The starting design was a nanobody of 126 residues, modelled against a RidA family protein. All structures and binding effects described here were predicted by computation, and none was measured.

Target sequence: MIERIKGSAPTRSRAVVHNGLVYTVAVSSDKKPDVYLQTRLALEAITRTLSEAGSDKSHILTATMYLADMSKKDDMNRAWDEWVDRNNAPQRACIGATLEGADLIEIVITAAQK

Starting nanobody: QVQLQESGGGLVQAGGSLRLSCAASGGTDSLRTMAWFRQAPGKAREFAAGIRVYSGSTDYEDSVKGRFTISRDNAKNTMYLQMNSLKPEDTAVYYCAAARRLIRRGVYSEELFDYWGKGTQVTVSS

The two are predicted to dock like this:
Amino acid sequence: MIERIKGSAPTRSRAVVHNGLVYTVAVSSDKKPDVYLQTRLALEAITRTLSEAGSDKSHILTATMYLADMSKKDDMNRAWDEWVDRNNAPQRACIGATLEGADLIEIVITAAQK
Amino acid sequence: QVQLQESGGGLVQAGGSLRLSCAASGGTDSLRTMAWFRQAPGKAREFAAGIRVYSGSTDYEDSVKGRFTISRDNAKNTMYLQMNSLKPEDTAVYYCAAARRLIRRGVYSEELFDYWGKGTQVTVSS
Repeated sequence: MIERIKGSAPTRSRAVVHNGLVYTVAVSSDKKPDVYLQTRLALEAITRTLSEAGSDKSHILTATMYLADMSKKDDMNRAWDEWVDRNNAPQRACIGATLEGADLIEIVITAAQK
Repeated sequence: QVQLQESGGGLVQAGGSLRLSCAASGGTDSLRTMAWFRQAPGKAREFAAGIRVYSGSTDYEDSVKGRFTISRDNAKNTMYLQMNSLKPEDTAVYYCAAARRLIRRGVYSEELFDYWGKGTQVTVSS
């Protein structure tokens, strides 16, 4: 059975849960041109969504970080390193990409349910 | 804030049926999972049946499969448990529970639930 947590748009789920796996994505709610801030806020949104889905940051399997400007990777890493469960670190990739509007980071997550 | 009220318990002969209701009120938009737990005399409270609020998907403890049916009326914010072919072993206090999270199949435990009703007694005589 597929479970869905709705987001702001009727055509996209905030999270999907199937076979004990959680799929979700986040950008920052605040669009200030500050990679550290946008990463921190996107990670906080992921934390809330994982909790609603019956998961948490200790159960993340993979994280793909889409970063608008790779020269700012150290700022993204600072927010990540402050937030991540170091005893259960996910597999992570960081990839440069053109993002929508004023988004500086977009984070795609697959996690296991607890 | 969320409040749960059970009703429909009582005394029934073995082989009979009862329907339990759980009315939910308060900030119910946050609820993701609801369930019935039961506690037989001298035993721990155990999961009986669960339902996902939005998808309607259901889960059952093995001893009640095929006899119990959980359902929900979204318009009334009310969950039901239809109990058929009742056995003396089904004698318990039945509790309505609700959680603000999805719960993985097979891991329904009481610590995952945020809100509880006061319970309703079901007694099945032989």

Residues are numbered sequentially along each chain, not by an antibody scheme. The binder sat across the target's N-terminal strand, the end of a helix and the C-terminus. In CDR1, R32 formed a salt bridge with target E52, close to the like-charged target R14. In CDR2, R52, S55 and S57 converged on target E3. In CDR3, R101 lay against target E52, L102 nestled between the target's strands and helix, and R104 reached the target's tail.

Each trial mutated the best design so far, called the template.

## Trial 1: CDR3

The mutations were L102I+I103V+L112Y. Binder L102 packed against target E3, I5, V17 and A53 and made a backbone hydrogen bond with E52, while I103 and L112 had no steady contact. Carrying these mutations, the binder was predicted to bind more strongly, and it became the template.

I102 gave up target V17 but added a backbone hydrogen bond to Q113. V103 grazed target Q113, Y112 grazed K114, and binder R32 now leaned on target I5. Isoleucine's branching may have seated the loop better, though no mutation was isolated.

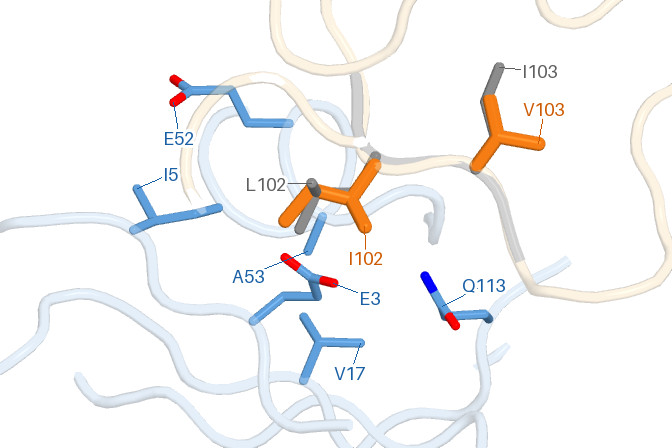
L102I and I103V near target E3, I5, V17, E52, A53 and Q113, with old side chains gray, new ones orange and target residues blue. The close-ups each come from a single predicted structure, whose polar contacts are dashed; a bond that most other predictions lack is treated as absent in the text.

## Trial 2: Three arginines

In R32V+R52N+R101Q, binder R32 had touched target I5 and E52, R52 had touched E3, and R101 had touched E52 and G54. The predicted outcome was a large loss of affinity.

No reliable pose emerged. Removing so much positive charge opposite the target's glutamates probably hurt, but the blame could not be divided.

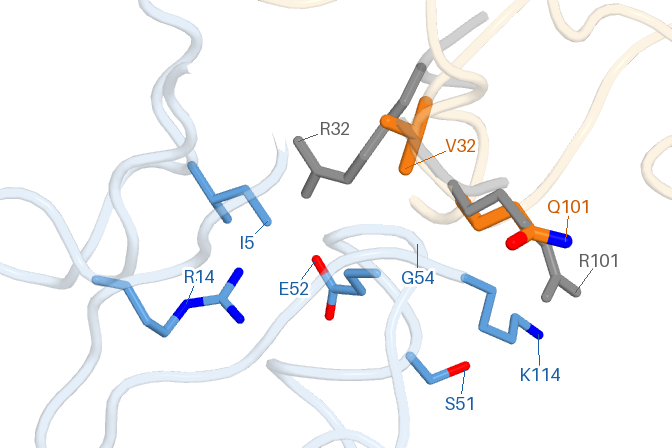
R101Q and R32V near target I5, R14, E52, G54 and K114.

## Trial 3: Position 55

S55N replaced a binder serine that hydrogen-bonded to target E3. This form was predicted to grip the target less tightly.

N55 bonded to the backbone of target I2 instead, and binder R32 lost touch with target I5. The longer amide apparently could not reproduce the serine's geometry.

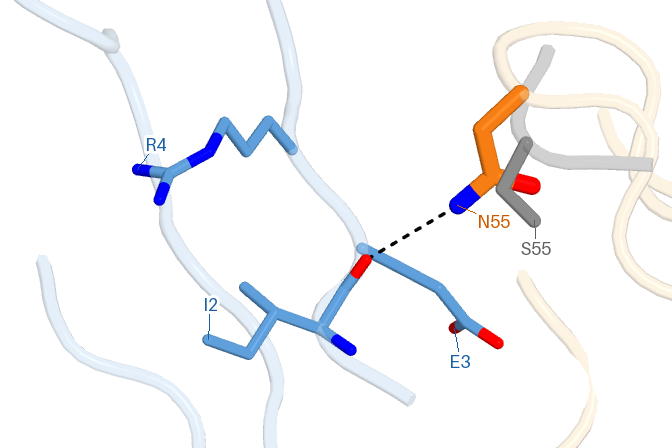
S55N near target I2, E3 and R4.

## Trial 4: Position 57

S57G removed a binder side chain that rested on target M1 and hydrogen-bonded to E3. Were the binder to take it on, the model suggested, binding would stay about the same. The template was kept.

G57 only brushed target M1. The lost bond seemed dispensable, perhaps because binder R52 and S55 also served target E3.

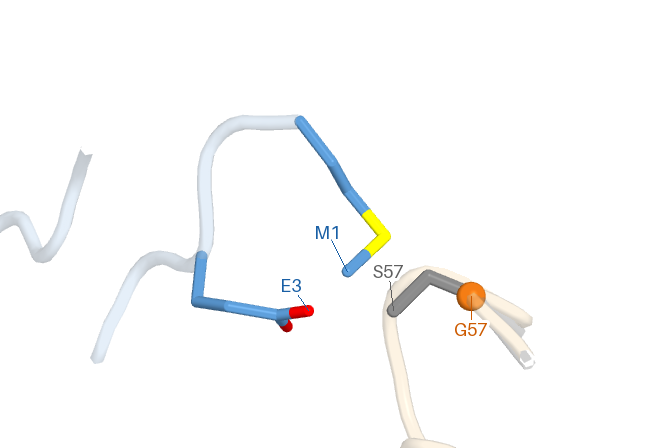
S57G near target M1 and E3.

## Trial 5: Across the three loops

R32S+S57K+R101Y altered binder residues touching target I5 and E52 (R32), M1 and E3 (S57), and E52 and G54 (R101). The prediction was sharply reduced binding.

The binder could not be placed with confidence. Serine cannot replace R32's salt bridge, which was one plausible cause among the three mutations.

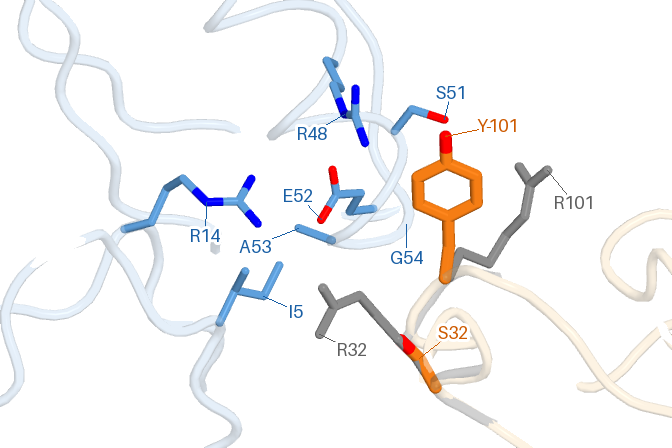
R101Y and R32S, overlaid on the template's pose, near target I5, R14, E52 and G54.

## Trial 6: Positions 102 and 112

In I102Y+Y112D, binder I102 had sat among target E3, I5 and A53, and Y112 had grazed K114. With this pair, the binder was probably much weaker than the template.

Its pose was uncertain. Tyrosine may have been too bulky for the niche at 102, although the aspartate could also have contributed.

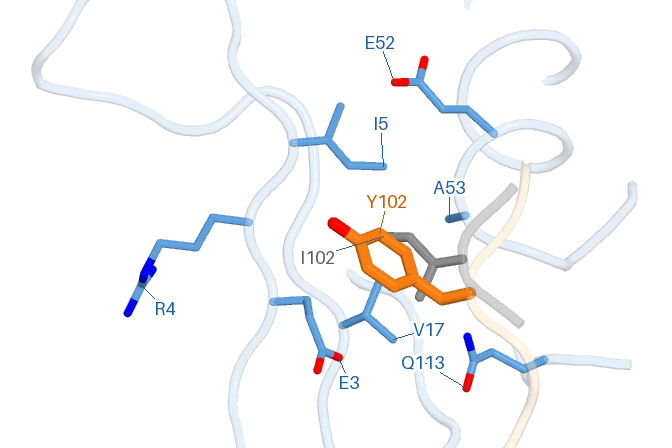
I102Y near target E3, I5, V17, E52, A53 and Q113.

## Trial 7: Position 102

I102Q changed only the binder isoleucine lodged against target E3, I5 and A53. The computed result was a steep drop in affinity.

No dependable pose remained. Glutamine has the same backbone hydrogen-bonding groups, so the likely problem was its polar side chain in a largely nonpolar niche.

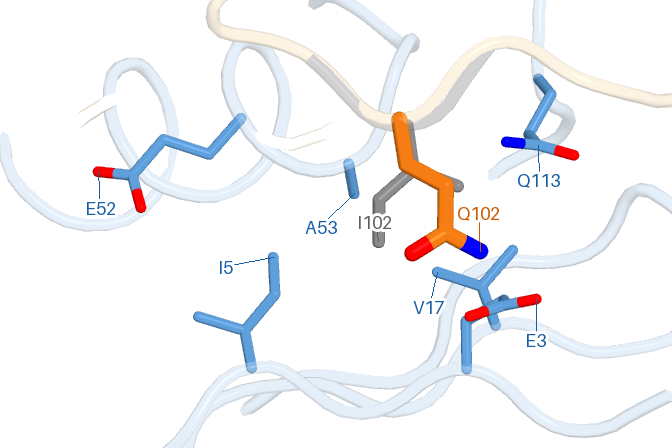
I102Q, overlaid on the template's pose, near target E3, I5, V17 and A53.

## Trial 8: Three CDR3 positions

R101N+I102Y+Y112W replaced the binder's contacts with target E52 and G54 (R101), the niche beside I5 (I102), and K114 (Y112). This form was predicted to hold the target far less tightly.

The model settled on no convincing arrangement. Tyrosine at 102 was again a suspect, but again it had company.

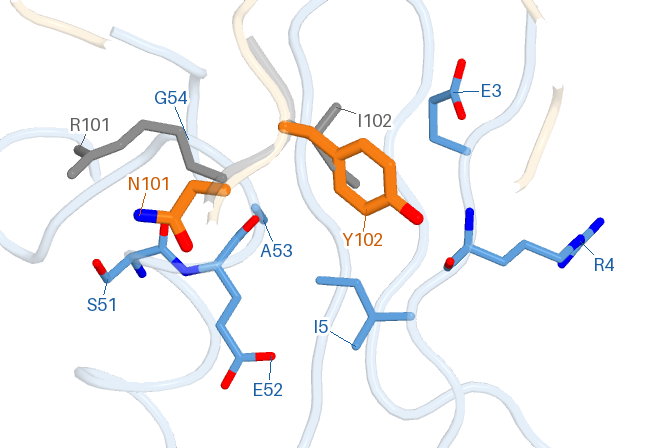
I102Y and R101N, overlaid on the template's pose, near target E3, I5, E52, A53 and G54.

## Trial 9: Position 55

S55Y put an aromatic ring where the binder's serine bonded to target E3. Adopting it would be expected to bring a large loss of binding.

The pose became unreliable. Tyrosine keeps a hydroxyl but holds it much farther out. Together with S55N, this suggested that the site needed a short hydrogen-bond donor.

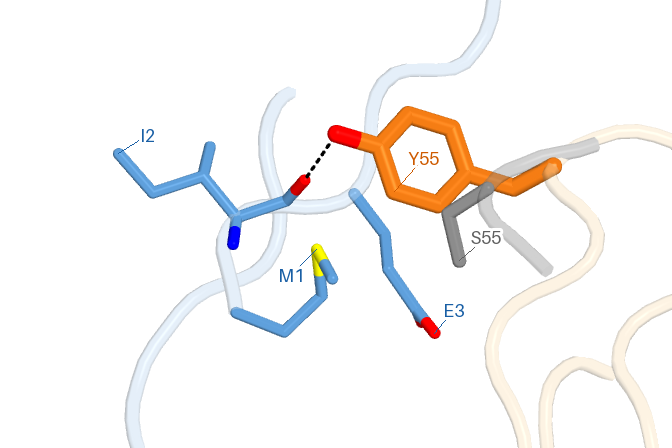
S55Y near target M1, I2 and E3.

## Trial 10: Positions 100 and 102

R100K+I102L changed a binder arginine that grazed target E52 and the isoleucine packed against target E3, I5 and A53. The predicted call was reduced binding.

K100 still grazed target E52. L102 regained target V17 but lost the backbone bond to Q113, which may have been the more valuable contact.

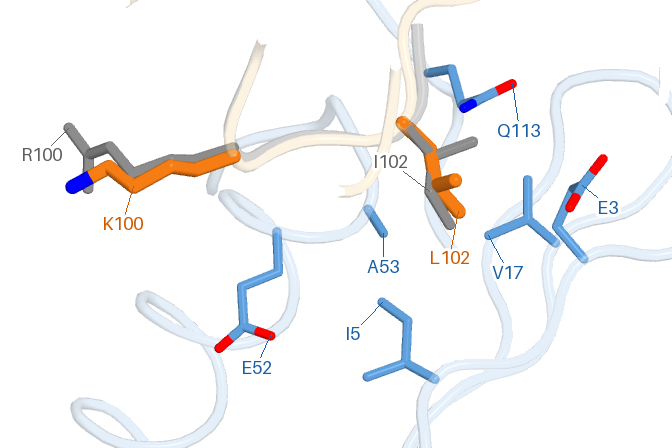
I102L and R100K near target E3, I5, V17, E52, A53 and Q113.

## Trial 11: Positions 102 and 111

I102L+E111D paired the same mutation in the niche with one at binder E111, which had no steady contact. Carrying both, the binder was probably weaker than the template.

D111 made no steady contact either, and L102 again traded target Q113 for V17. Two similar results with different partners pointed toward isoleucine suiting this site better than leucine.

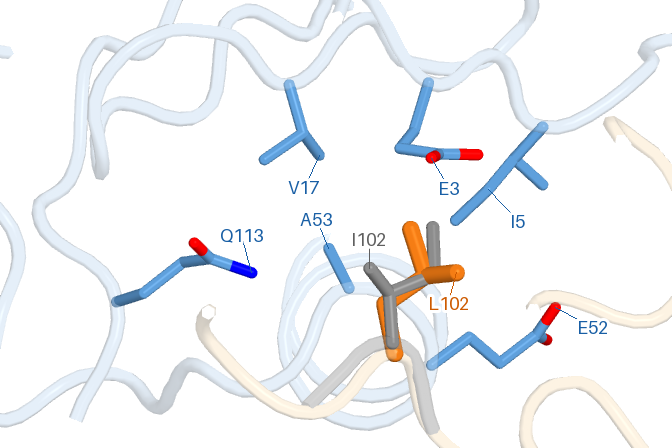
I102L near target E3, I5, V17, E52, A53 and Q113.

## Trial 12: CDR2 and CDR3 arginines

In R52L+R101F+R104T, binder R52 had touched target E3, and R101 had touched E52 and G54. R104 had packed against target Q113 and bonded to the K114 backbone. A major loss of affinity was predicted.

No trustworthy pose was found. Several anchors changed together, so none could be singled out.

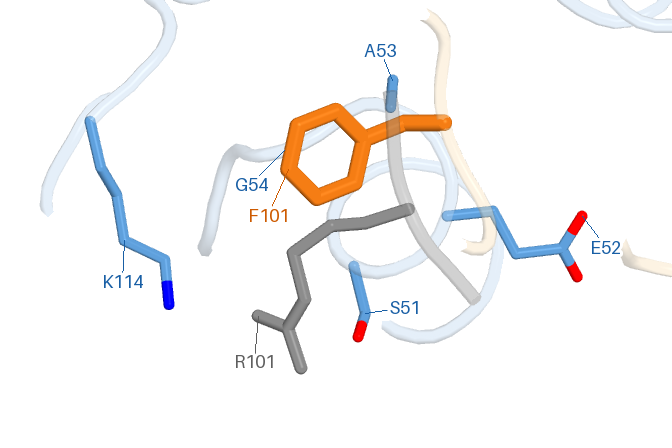
R101F near target S51, E52, A53, G54 and K114.

## Trial 13: Position 32

R32N replaced the binder arginine that lay on target I5 and formed a salt bridge with E52, near R14. The modelled grip of this form was far looser.

Its placement was uncertain. Asparagine is short and neutral, so arginine's reach and charge probably outweighed any repulsion from target R14.

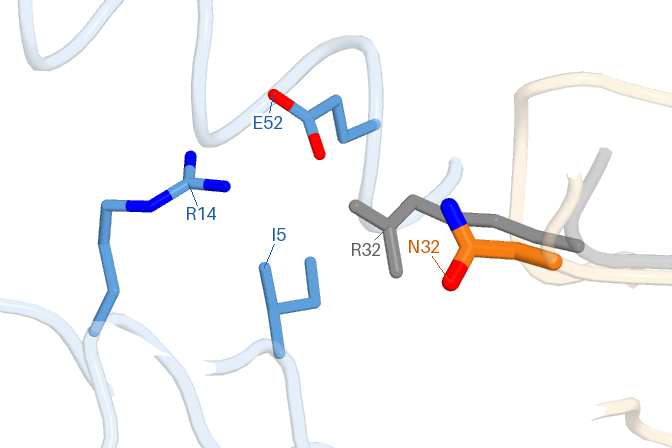
R32N near target I5, R14 and E52.

## Trial 14: Position 101

R101M replaced a binder arginine that packed against target E52 and G54, close to the positively charged K114. Were the binder to take it on, the predicted result would be improved binding, so this variant became the template.

M101 kept both contacts and also packed against target K114. Methionine probably preserved a long, flexible packing surface while removing charge repulsion. Earlier replacements here had all come with other mutations, so they said little about this position.

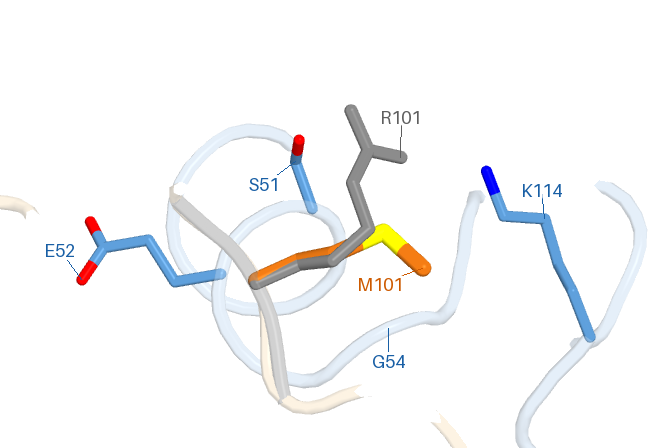
R101M near target S51, E52, G54 and K114.

## Trial 15: Position 104

R104W replaced the binder arginine that lay along target Q113 and bonded to the backbone of K114. The prediction was greatly reduced binding.

No well-defined pose resulted. A rigid indole probably could not imitate arginine's flexible reach to the target's tail.

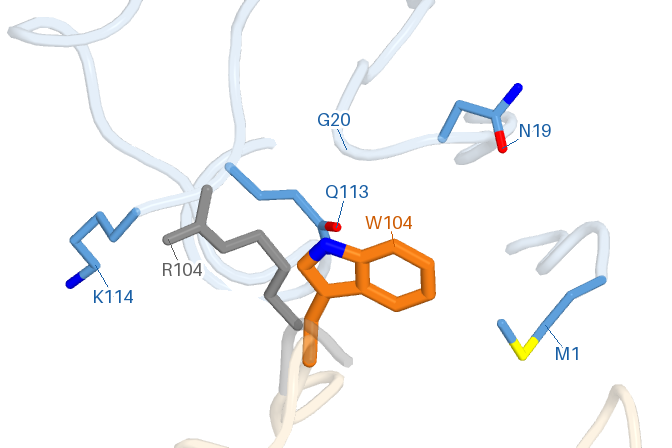
R104W near target M1, N19, G20, Q113 and K114.

## Trial 16: Positions 109 and 110

S109R+E110L changed two binder CDR3 residues with no steady target contact. Carrying them, the binder was probably stronger, and it became the template.

Neither new residue made steady contact, so the contacts did not explain the gain. An effect on loop shape or overall charge was possible.

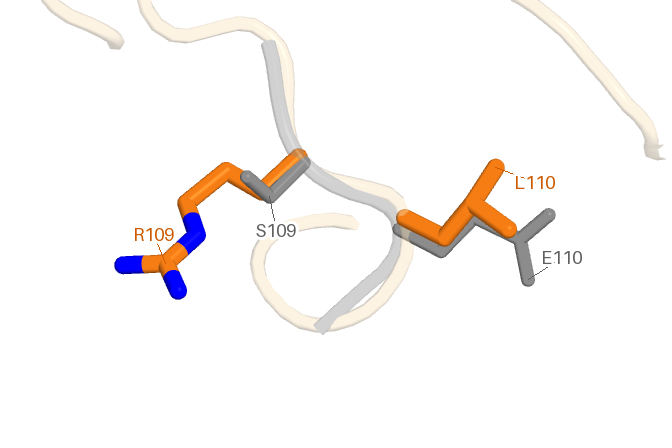
S109R and E110L, with no target residue close enough to draw.

## Trial 17: CDR1 and CDR3

In R32D+R100F+M101T, binder R32 had engaged target I5 and E52, R100 had grazed E52, and M101 had packed against E52, G54 and K114. The predicted outcome was a severe loss of affinity.

The pose could not be determined. Aspartate at 32 would plausibly repel target E52, though its effect was not isolated.

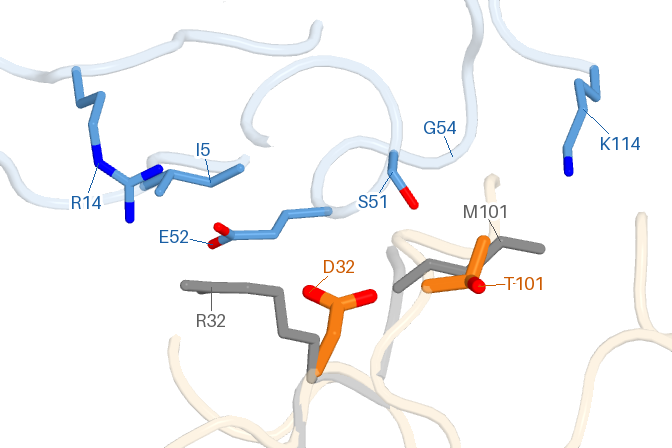
M101T and R32D, overlaid on the template's pose, near target I5, R14, E52, G54 and K114.

## Trial 18: Positions 32 and 102

R32L+I102V changed the binder's salt-bridge partner for target E52 and its isoleucine in the niche, both of which touched target I5. This form was predicted to grip much less tightly.

L32 touched target E52 without a salt bridge, and V102 kept its backbone bonds, but neither reached I5. Binder M101 also lost target K114. Lost charge pairing and thinner packing probably both mattered.

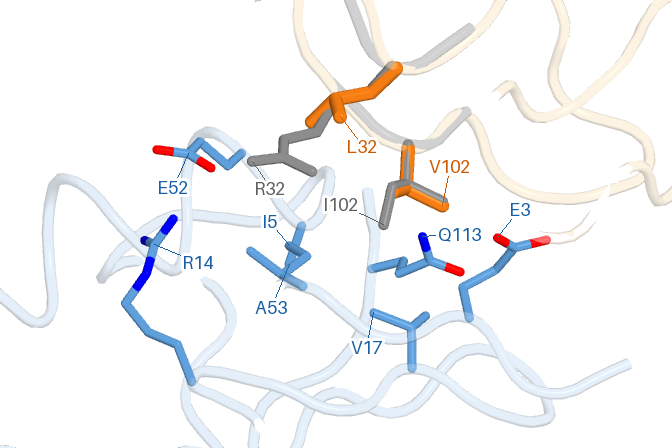
I102V and R32L near target E3, I5, R14, V17, E52, A53 and Q113.

## The resulting design

The best design came from trial 16 and carried R101M+L102I+I103V+S109R+E110L+L112Y. It was predicted to bind far better than the start, with a confidently modelled interface in which binder Y112 packed against target K114.

Final sequence: QVQLQESGGGLVQAGGSLRLSCAASGGTDSLRTMAWFRQAPGKAREFAAGIRVYSGSTDYEDSVKGRFTISRDNAKNTMYLQMNSLKPEDTAVYYCAAARMIVRRGVYRLEYFDYWGKGTQVTVSS

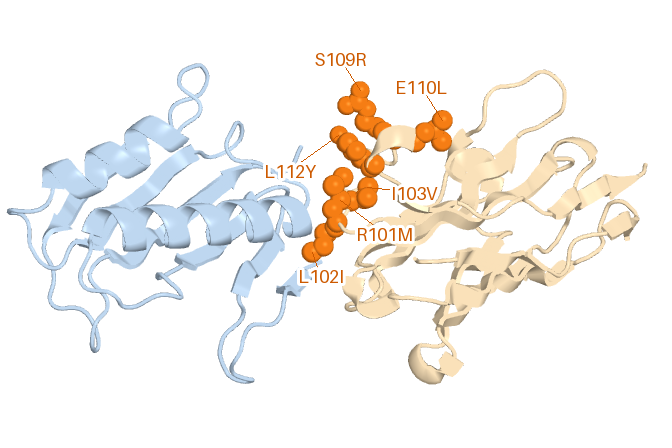
The final complex, with the target pale blue, the binder pale orange and side chains differing from the start as orange spheres.

The predictions favored a binder that met target E52 with a long, positive side chain at 32 and filled the niche by target E3, I5 and A53 with isoleucine at 102, whose backbone bonded to target E52 and Q113. They favored a small serine at 55 for target E3, neutral methionine at 101 beside target K114, and arginine at 104 for the target's tail. Binder R52 also touched target E3 but was never tested alone, while the serine at 57 appeared dispensable.

They disfavored shortening or neutralizing R32, enlarging S55, a positive charge at 101 and tryptophan at 104. At 102 they argued against glutamine and, less directly, against tyrosine, leucine and valine.